The target is nucleoid-associated protein A2004_03590 from Spirochaetota.

Target sequence: MNSIMKMLKDPQAFARQAAEMQQKVASVTAKGSAGGGMVCVTINGAMEMLAVEIAPEVVDPQDVVILQDLVRAAYNDASSKIKQALQGEVAKSAGLGGMNPFGDGSGLGT

Starting binder sequence: SPLRDRLQGMSDEELMEAIREELSSLFERADSMSDEEQMQELNQKFYAFHVASPGDPGMVEGMKRVAEEVAAAANS

The predicted pose of the binder on its target:
């Protein structure tokens, strides 16, 4: 009986492996920035926003739109970076030191 | 990845069906793969599924249910 068949027929082992991957994904973080670093956003692999850092210089009640734009841009930058970080972390988990050529190769956009 | 791209924007029901298809495909090919290759591909699929629905608290339970269905079909 191969390893996948054993895993599929043992629902607790399958759930543990799935939950382990979910936890590993959520433990990965990335920081994005915009405005030369005036706004930084930190997210995790579950795409949860963990922190927002805003330089006081960009806080202007007469120009809220620029702050809104910078926060959105910082989040988008963090989102791009988290995807790259997840590639490396999943490859380590999958191969215990090997690359994951299929998870790395075709959807990345270079 | 091609799998991650295909999963983008799916409803929950579509995503569970995609998970079923991928696990069934992996199960059918497993005997031609080493144990390491099998686990690598399984973890690639877990990654794609979790990224497609980030933070979904029901993802692990949904995948477990689908895996039970795939295993039951193979045992019939």
């Amino acid at each position: 009986m191969n390893s996948i068949m054993k895993m599929l027929k043992d629902p607790q082992a399958f759930a543990r492996q799935a939950a382990e991957m979910q936890q590993k994904v959520a433990s990965v973080t990335a920081k994005g920035s915009a405005g030369g670093g005036m706004v930084c956003v930190t997210i995790n692999g579950a795409m949860e926003m963990l922190a927002v850092e805003i330089a006081p210089e960009v806080v202007d009640p007469q120009d809220v739109v620029i702050l809104q734009d910078l926060v959105r841009a910082a989040y988008n930058d963090a989102s791009s970076k988290i995807k790259q970080a997840l590639q490396g972390e999943v490859a380590k988990s999958a191969g215990l030191g090997g690359m994951n050529p299929f998870g790395d190769g075709s959807g990345l956009g270079t | 990845s091609p799998l991650r791209d295909r999963l983008q924007g799916m409803s929950d029901e579509e995503l569970m069906e995609a998970i079923r298809e991928e696990l069934s495909s992996l199960f059918e090919r497993a005997d031609s793969m080493s144990d390491e290759e099998q686990m690598q591909e399984l973890n690639q699929k877990f990654y794609a599924f979790h990224v497609a629905s980030p933070g979904d608290p029901g993802m692990v339970e949904g995948m477990k249910r689908v895996a039970e269905e795939v295993a039951a079909a193979a045992n019939s």

All structures and effects on binding described here come from a computational assessment of the interface, and none is measured.

## Variant 1: N43R/V60S

Binder N43 hydrogen-bonds to target Q17 and touches M21, while binder V60 rests against target A15, A18, A19 and Q22. What does N43R/V60S do?

The result is a predicted loss, so the starting design remains the parent, the best design so far. The variant cannot be placed reliably on the target, and either the bulky, charged arginine or the small, polar serine could be responsible.

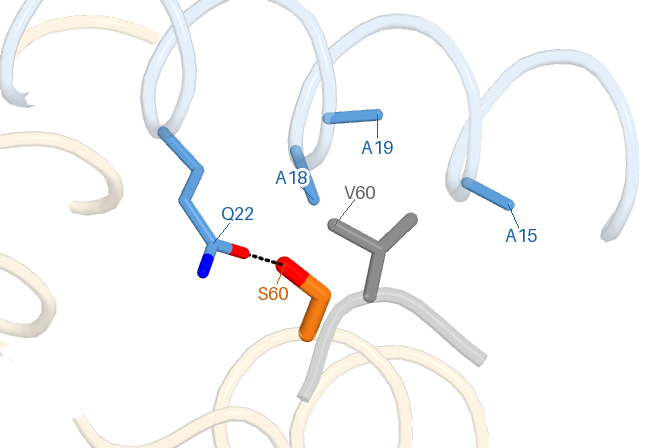
V60S is shown with target A15, A18, A19 and Q22, with the old side chain gray, the new one orange and target residues blue. Here and below, any dashes link polar atoms that lie close in one sampled model; the discussion ignores those that don't recur across predictions.

## Variant 2: D31E/M63V

Binder D31, in a loop, hydrogen-bonds to target N2, and binder M63, in helix 4, touches target F14. How does D31E/M63V fare?

It is predicted to bind more weakly, and its position on the target is uncertain. Glutamate may be too long for the hydrogen bond, or valine too short to reach the ring.

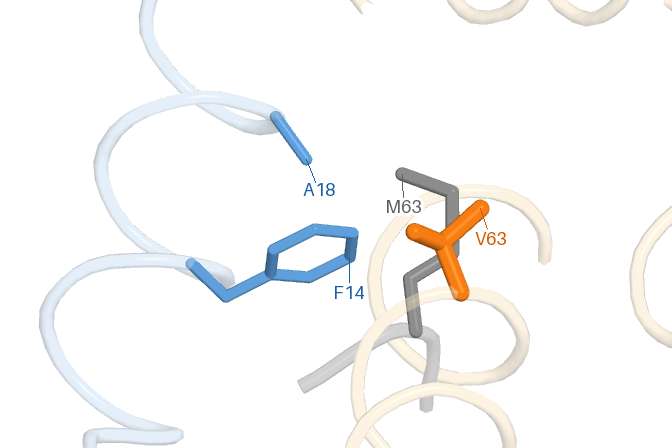
M63V is shown with target F14 and A18.

## Variant 3: D31E/N43F

What happens when D31E/N43F changes the binder's hydrogen-bond partners for both target N2 and target Q17?

A large predicted loss follows, with no dependable model of the complex. Phenylalanine cannot reproduce the hydrogen bond of asparagine, although D31E may share the blame.

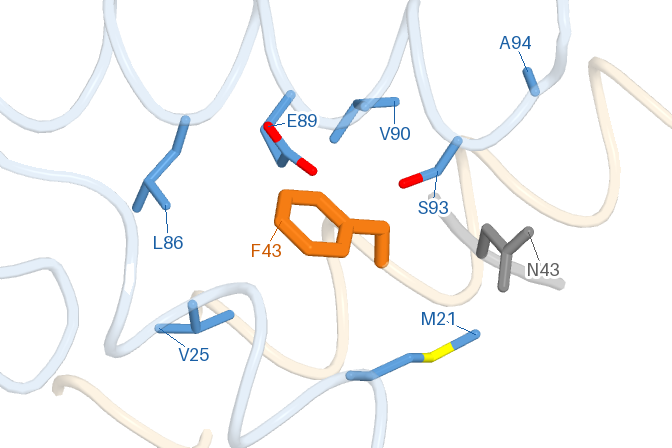
N43F is shown with target M21, V25, L86, E89, V90, S93 and A94.

## Variant 4: Q40V/N43Y

In binder helix 3, Q40 has no consistent target partner, whereas N43 meets target Q17 and M21. What is the effect of Q40V/N43Y?

The pair comes out far behind in the prediction, and its contacts cannot be trusted. Three variants with a larger residue at 43 have now lost, suggesting that the site suits a compact amide, but each carries a second substitution.

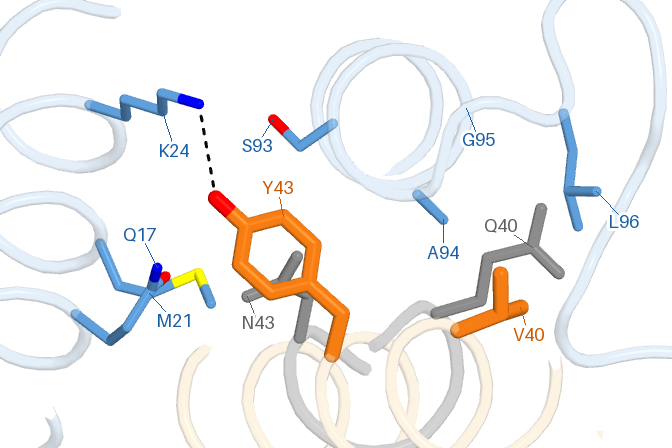
Q40V/N43Y is shown with target residues including Q17, M21, S93 and A94.

## Variant 5: Y47L

Binder Y47, in helix 3, lies against target L86 and V90. Does replacing its ring through Y47L matter?

The substitution is predicted to be neutral and is not kept. Leucine meets target M21, E89 and V90, while contacts elsewhere with target L8, F14 and M21 drop away. An aliphatic side chain seems sufficient for this largely hydrophobic patch.

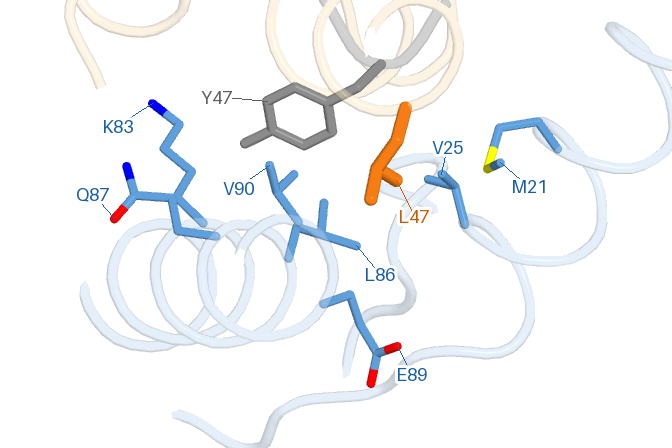
Y47L is shown with target residues including M21, L86, E89 and V90.

## Variant 6: L23I/Q38E

Binder L23, in helix 2, touches target F14, and binder Q38, in helix 3, hydrogen-bonds to the backbone of target S3 and I4. Where does L23I/Q38E land?

It is predicted to be strongly deleterious, and no reliable binding arrangement emerges. Glutamate adds a charge and lacks glutamine's hydrogen-bond donor, while isoleucine branches closer to the backbone than leucine. Either could disturb the fit.

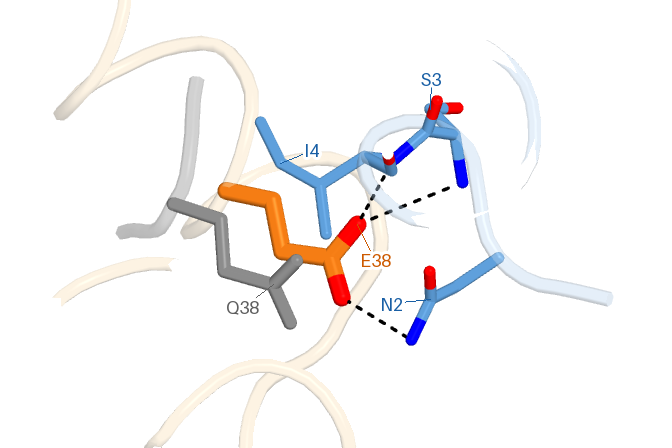
Q38E is shown with target N2, S3 and I4.

## Variant 7: I19F

Binder I19, in helix 2, makes no lasting contact with the target. What comes of I19F?

This single substitution gives a large predicted gain and becomes the parent. F19 reaches target F14, probably filling space that isoleucine leaves empty beside that ring. Binder L23, L42 and V51 also gain contacts with target L8, F14 and V25, respectively, although binder Y47 loses target V90 and binder V60 loses target Q22.

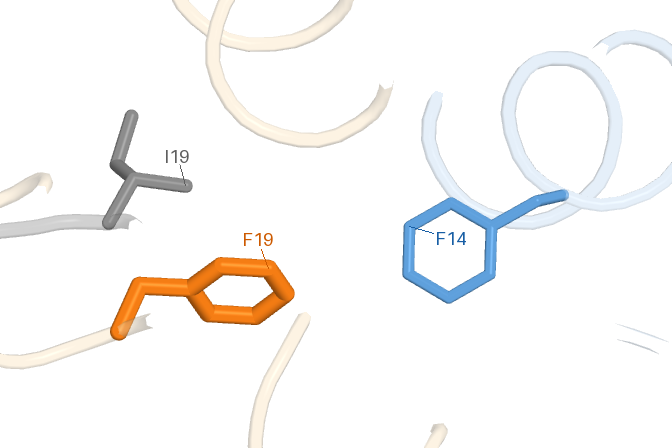
I19F is shown with target F14.

## Variant 8: A48E/A74L

Binder A48, in helix 3, has no regular target partner, and binder A74, in helix 4, only grazes target M5. How does A48E/A74L compare with the new parent?

The two are about level in the prediction, so the parent stays. E48 finds no partner, while L74 settles against target M5. That added packing brings no evident benefit, for reasons the contacts do not reveal.

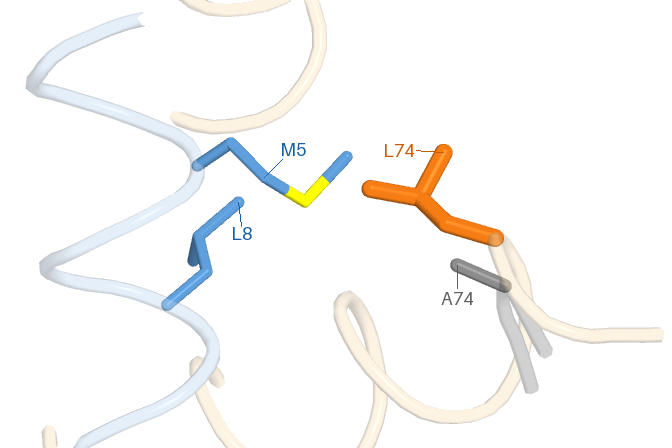
A74L is shown with target M5 and L8.

## Variant 9: F46L/Y47V

In helix 3, binder F46 sits among target F14, Q17, A18 and M21. Binder Y47 now touches target M21, V25, L86, L96 and M99 and hydrogen-bonds to the L86 backbone. What if F46L/Y47V shrinks both?

Predicted binding is essentially unchanged, and the pair is set aside. The binder shifts, with L46 keeping target Q17, A18 and M21, and V47 meeting target M21, V90 and S93. Repositioning may compensate for the smaller hydrophobic side chains.

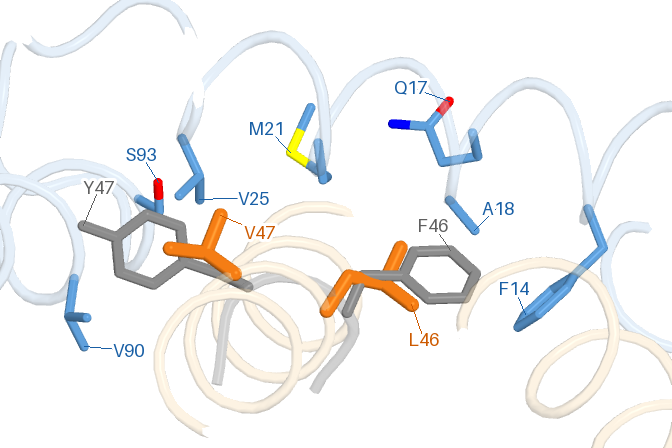
F46L/Y47V is shown with target F14, Q17, A18, M21, V25, V90 and S93.

## Variant 10: F27L

Binder F27, in helix 2, covers target I4, M5 and L8. What does F27L change?

It comes out about even in the prediction, leaving the parent in place. Leucine loses target L8 but holds I4 and M5, so this aliphatic patch apparently does not require an aromatic partner.

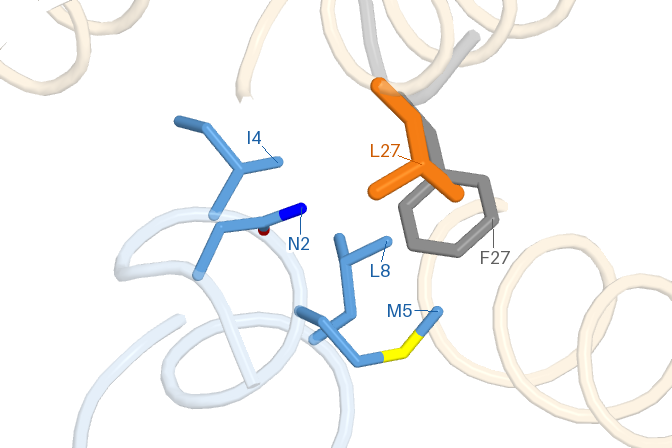
F27L is shown with target N2, I4, M5 and L8.

## Variant 11: F19Y/N43S

Binder F19 meets target F14, and binder N43 still engages target Q17 and M21. How does the interface respond to F19Y/N43S?

The variant is predicted to bind much more weakly, with no trustworthy placement. Tyrosine may push a hydroxyl into hydrophobic surroundings, or serine may fall short of target Q17.

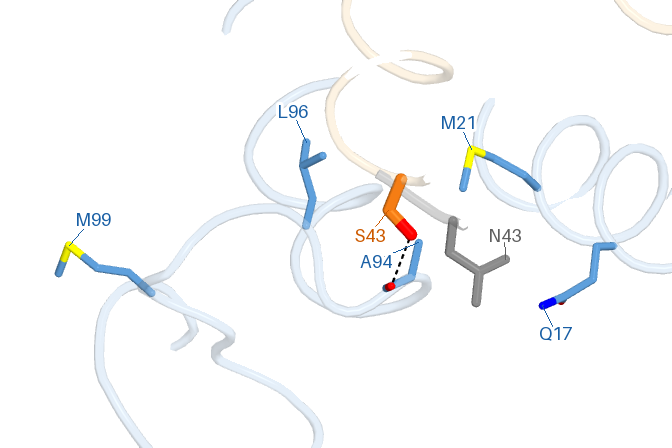
N43S is shown with target Q17, M21, A94, L96 and M99.

## Variant 12: F27L/Y47L

Binder F27 contacts target I4, M5 and L8, while binder Y47 occupies the patch around target M21 and L86. What happens when the two leucine substitutions are combined as F27L/Y47L?

The combination is predicted to be beneficial and becomes the parent. L27 touches target I4 and M5, and L47 touches target M21, E89 and V90. Binder Q44 gains a hydrogen bond to the target S93 backbone, and binder V51 trades target V25 for V90.

Helix 3 may now sit better against this target helix. Each substitution alone is predicted to be neutral, Y47L in a parent without F19, so their value seems to depend on context.

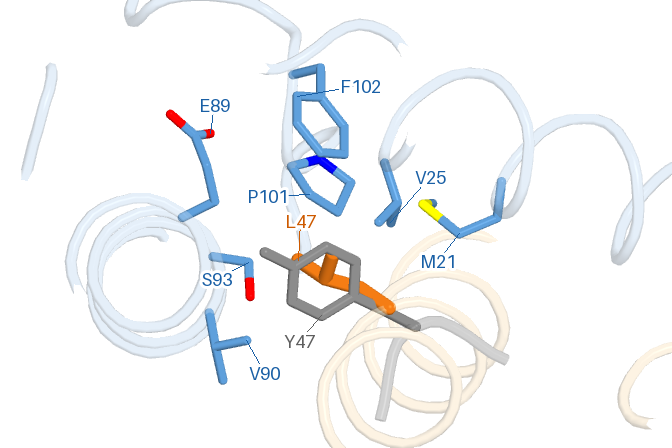
Y47L is shown with target residues including M21, E89, V90 and S93.

## Variant 13: G55A/V60E

Binder G55, in a loop, brushes target A46, and binder V60, in helix 4, faces target A15, A18 and A19. What does G55A/V60E bring?

It brings a large predicted loss. A55 stays at the fringe, E60 loses target A15, and binder H50 loses its hydrogen bond to the target A18 backbone. A carboxylate probably suits this alanine patch poorly, though its effect is not isolated.

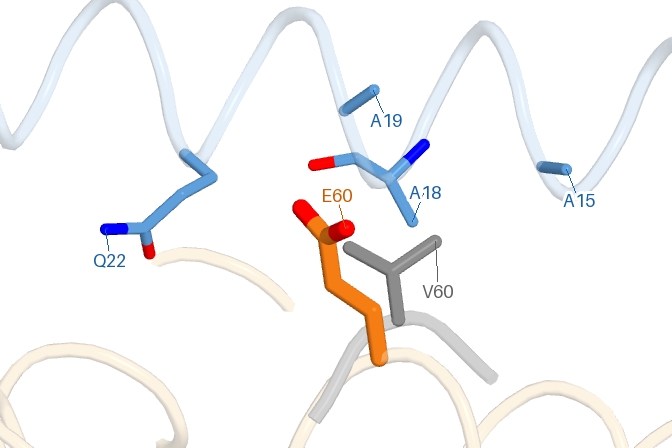
V60E is shown with target A15, A18, A19 and Q22.

## Variant 14: K64M

Binder K64, in helix 4, lies along target P11 and A15. Does removing its charge with K64M make a difference?

The prediction shows no clear change, and lysine stays. Methionine keeps both contacts and adds target F14, while binder L42 loses that ring. The hydrocarbon part of the side chain probably matters more here than the charge.

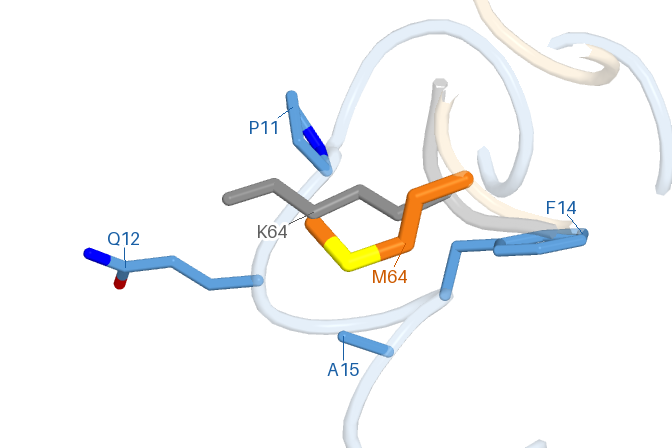
K64M is shown with target P11, Q12, F14 and A15.

## Variant 15: F46S

The ring of binder F46 contacts target F14, Q17, A18 and M21. How does F46S perform?

Binding is predicted to be far weaker. Serine holds none of those partners, and binder F19 and L42 also lose target F14. Since leucine is tolerated here in variant 9, the likely problem is the loss of hydrophobic bulk.

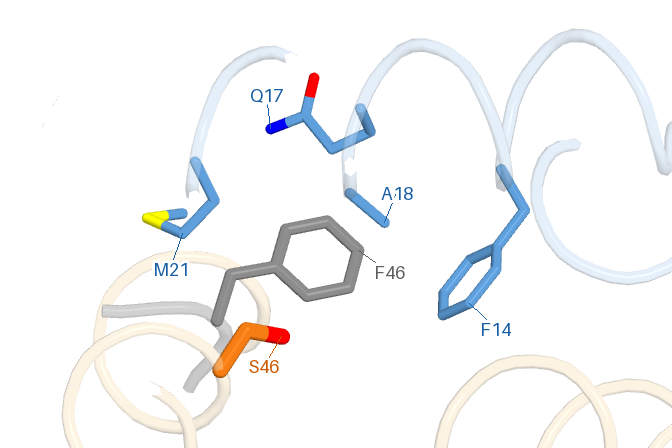
F46S is shown with target F14, Q17, A18 and M21.

## Variant 16: G55A/M59L

Binder G55 makes only glancing contact with target A46, as does binder M59, in helix 4, with target Q22. What follows from G55A/M59L?

The variant comes out behind in the prediction. A55 adds no contact, L59 has no stable partner, and packing elsewhere on target F14, A19 and M21 thins. Both variants with G55A lose, so the loop may need glycine's flexibility, but neither tests it alone.

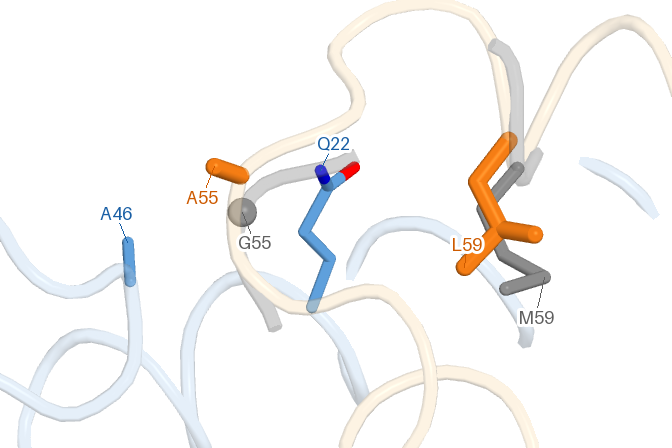
G55A/M59L is shown with target Q22 and A46.

## Variant 17: R4L/A48V

Binder R4, in helix 1, touches target Q87 and hydrogen-bonds to its backbone, while binder A48 just reaches target V90. How does R4L/A48V rank?

It is predicted to bind more tightly and becomes the parent. Both new side chains press against target V90. The hydrogen bonds from binder R4 and Q44 disappear, suggesting that hydrophobic coverage of this valine outweighs them. Neither substitution can be credited separately.

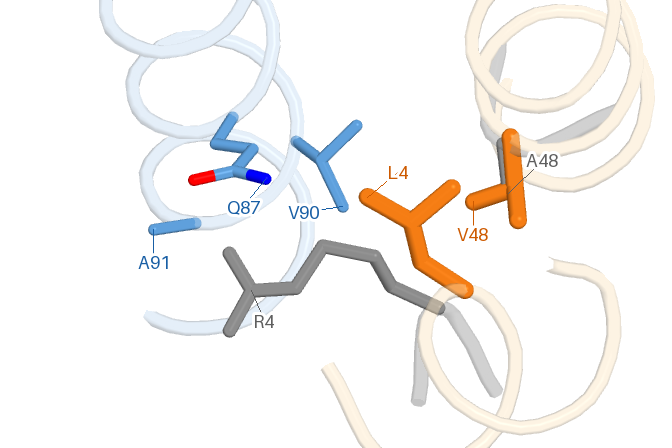
R4L/A48V is shown with target Q87, V90 and A91.

## Variant 18: L26M/F46Y

Binder L26, in helix 2, touches target I4, and binder F46 remains among target F14, Q17, A18 and M21. What is the outcome of L26M/F46Y?

The prediction puts it far behind the parent. Both residues keep their partners, so those contacts do not explain the drop. The tyrosine hydroxyl may be costly to bury, or methionine may unsettle the region where binder D31 loses its hydrogen bond to target N2.

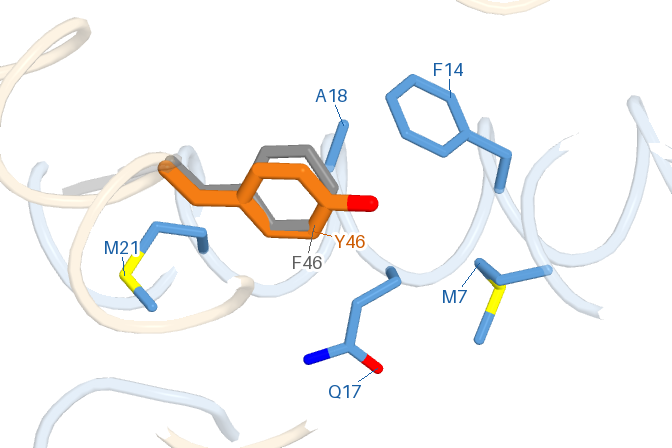
F46Y is shown with target M7, F14, Q17, A18 and M21.

## Variant 19: A67I

Binder A67, in helix 4, sits against target F14. What does the larger side chain of A67I do?

The substitution is predicted to be highly deleterious. Isoleucine adds target L8, but binder H50 loses its hydrogen bond to target A18, and binder V60 loses target A15 and A19. The extra bulk probably wedges the helices apart.

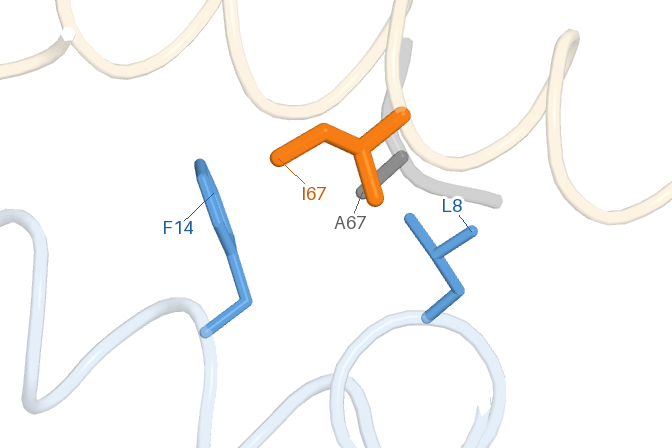
A67I is shown with target L8 and F14.

## What this target wants from a binder

The best design is variant 17, which carries R4L/I19F/F27L/Y47L/A48V and comes out far ahead of the start in the prediction.

Final binder sequence: SPLLDRLQGMSDEELMEAFREELSSLLERADSMSDEEQMQELNQKFLVFHVASPGDPGMVEGMKRVAEEVAAAANS

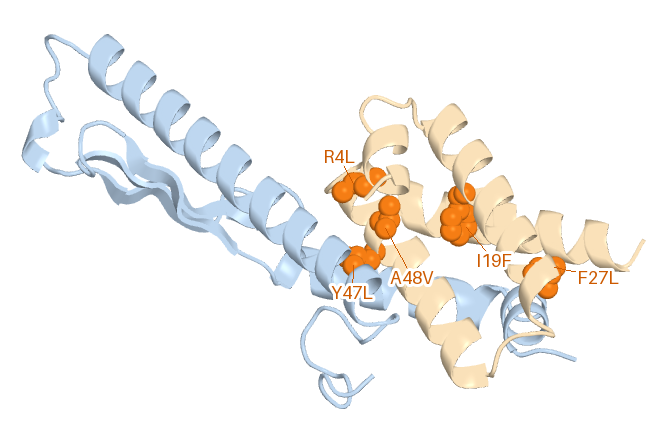
The final complex is shown with the target pale blue, the binder pale orange and the side chains that differ from the start as orange spheres.

The predictions favor a close hydrophobic fit around target F14, built from binder F19, L23, L42, F46 and A67. Single substitutions give the clearest evidence: phenylalanine beats isoleucine at 19, position 46 needs nonpolar bulk, and 67 does better small. They also favor aliphatic side chains at binder 4, 47 and 48 around target V90, while leucine at 27 suffices against target I4 and M5.

The favored designs keep hydrogen bonds from binder D31, Q38, N43 and H50, along with a flexible G55 and a nonpolar V60, although none of these positions is tested alone. The predictions argue against serine at 46 and isoleucine at 67. Less certainly, because the evidence comes from pairs, they disfavor replacing N43, adding a negative charge at 38 or 60, and putting a hydroxyl on the rings at 19 or 46.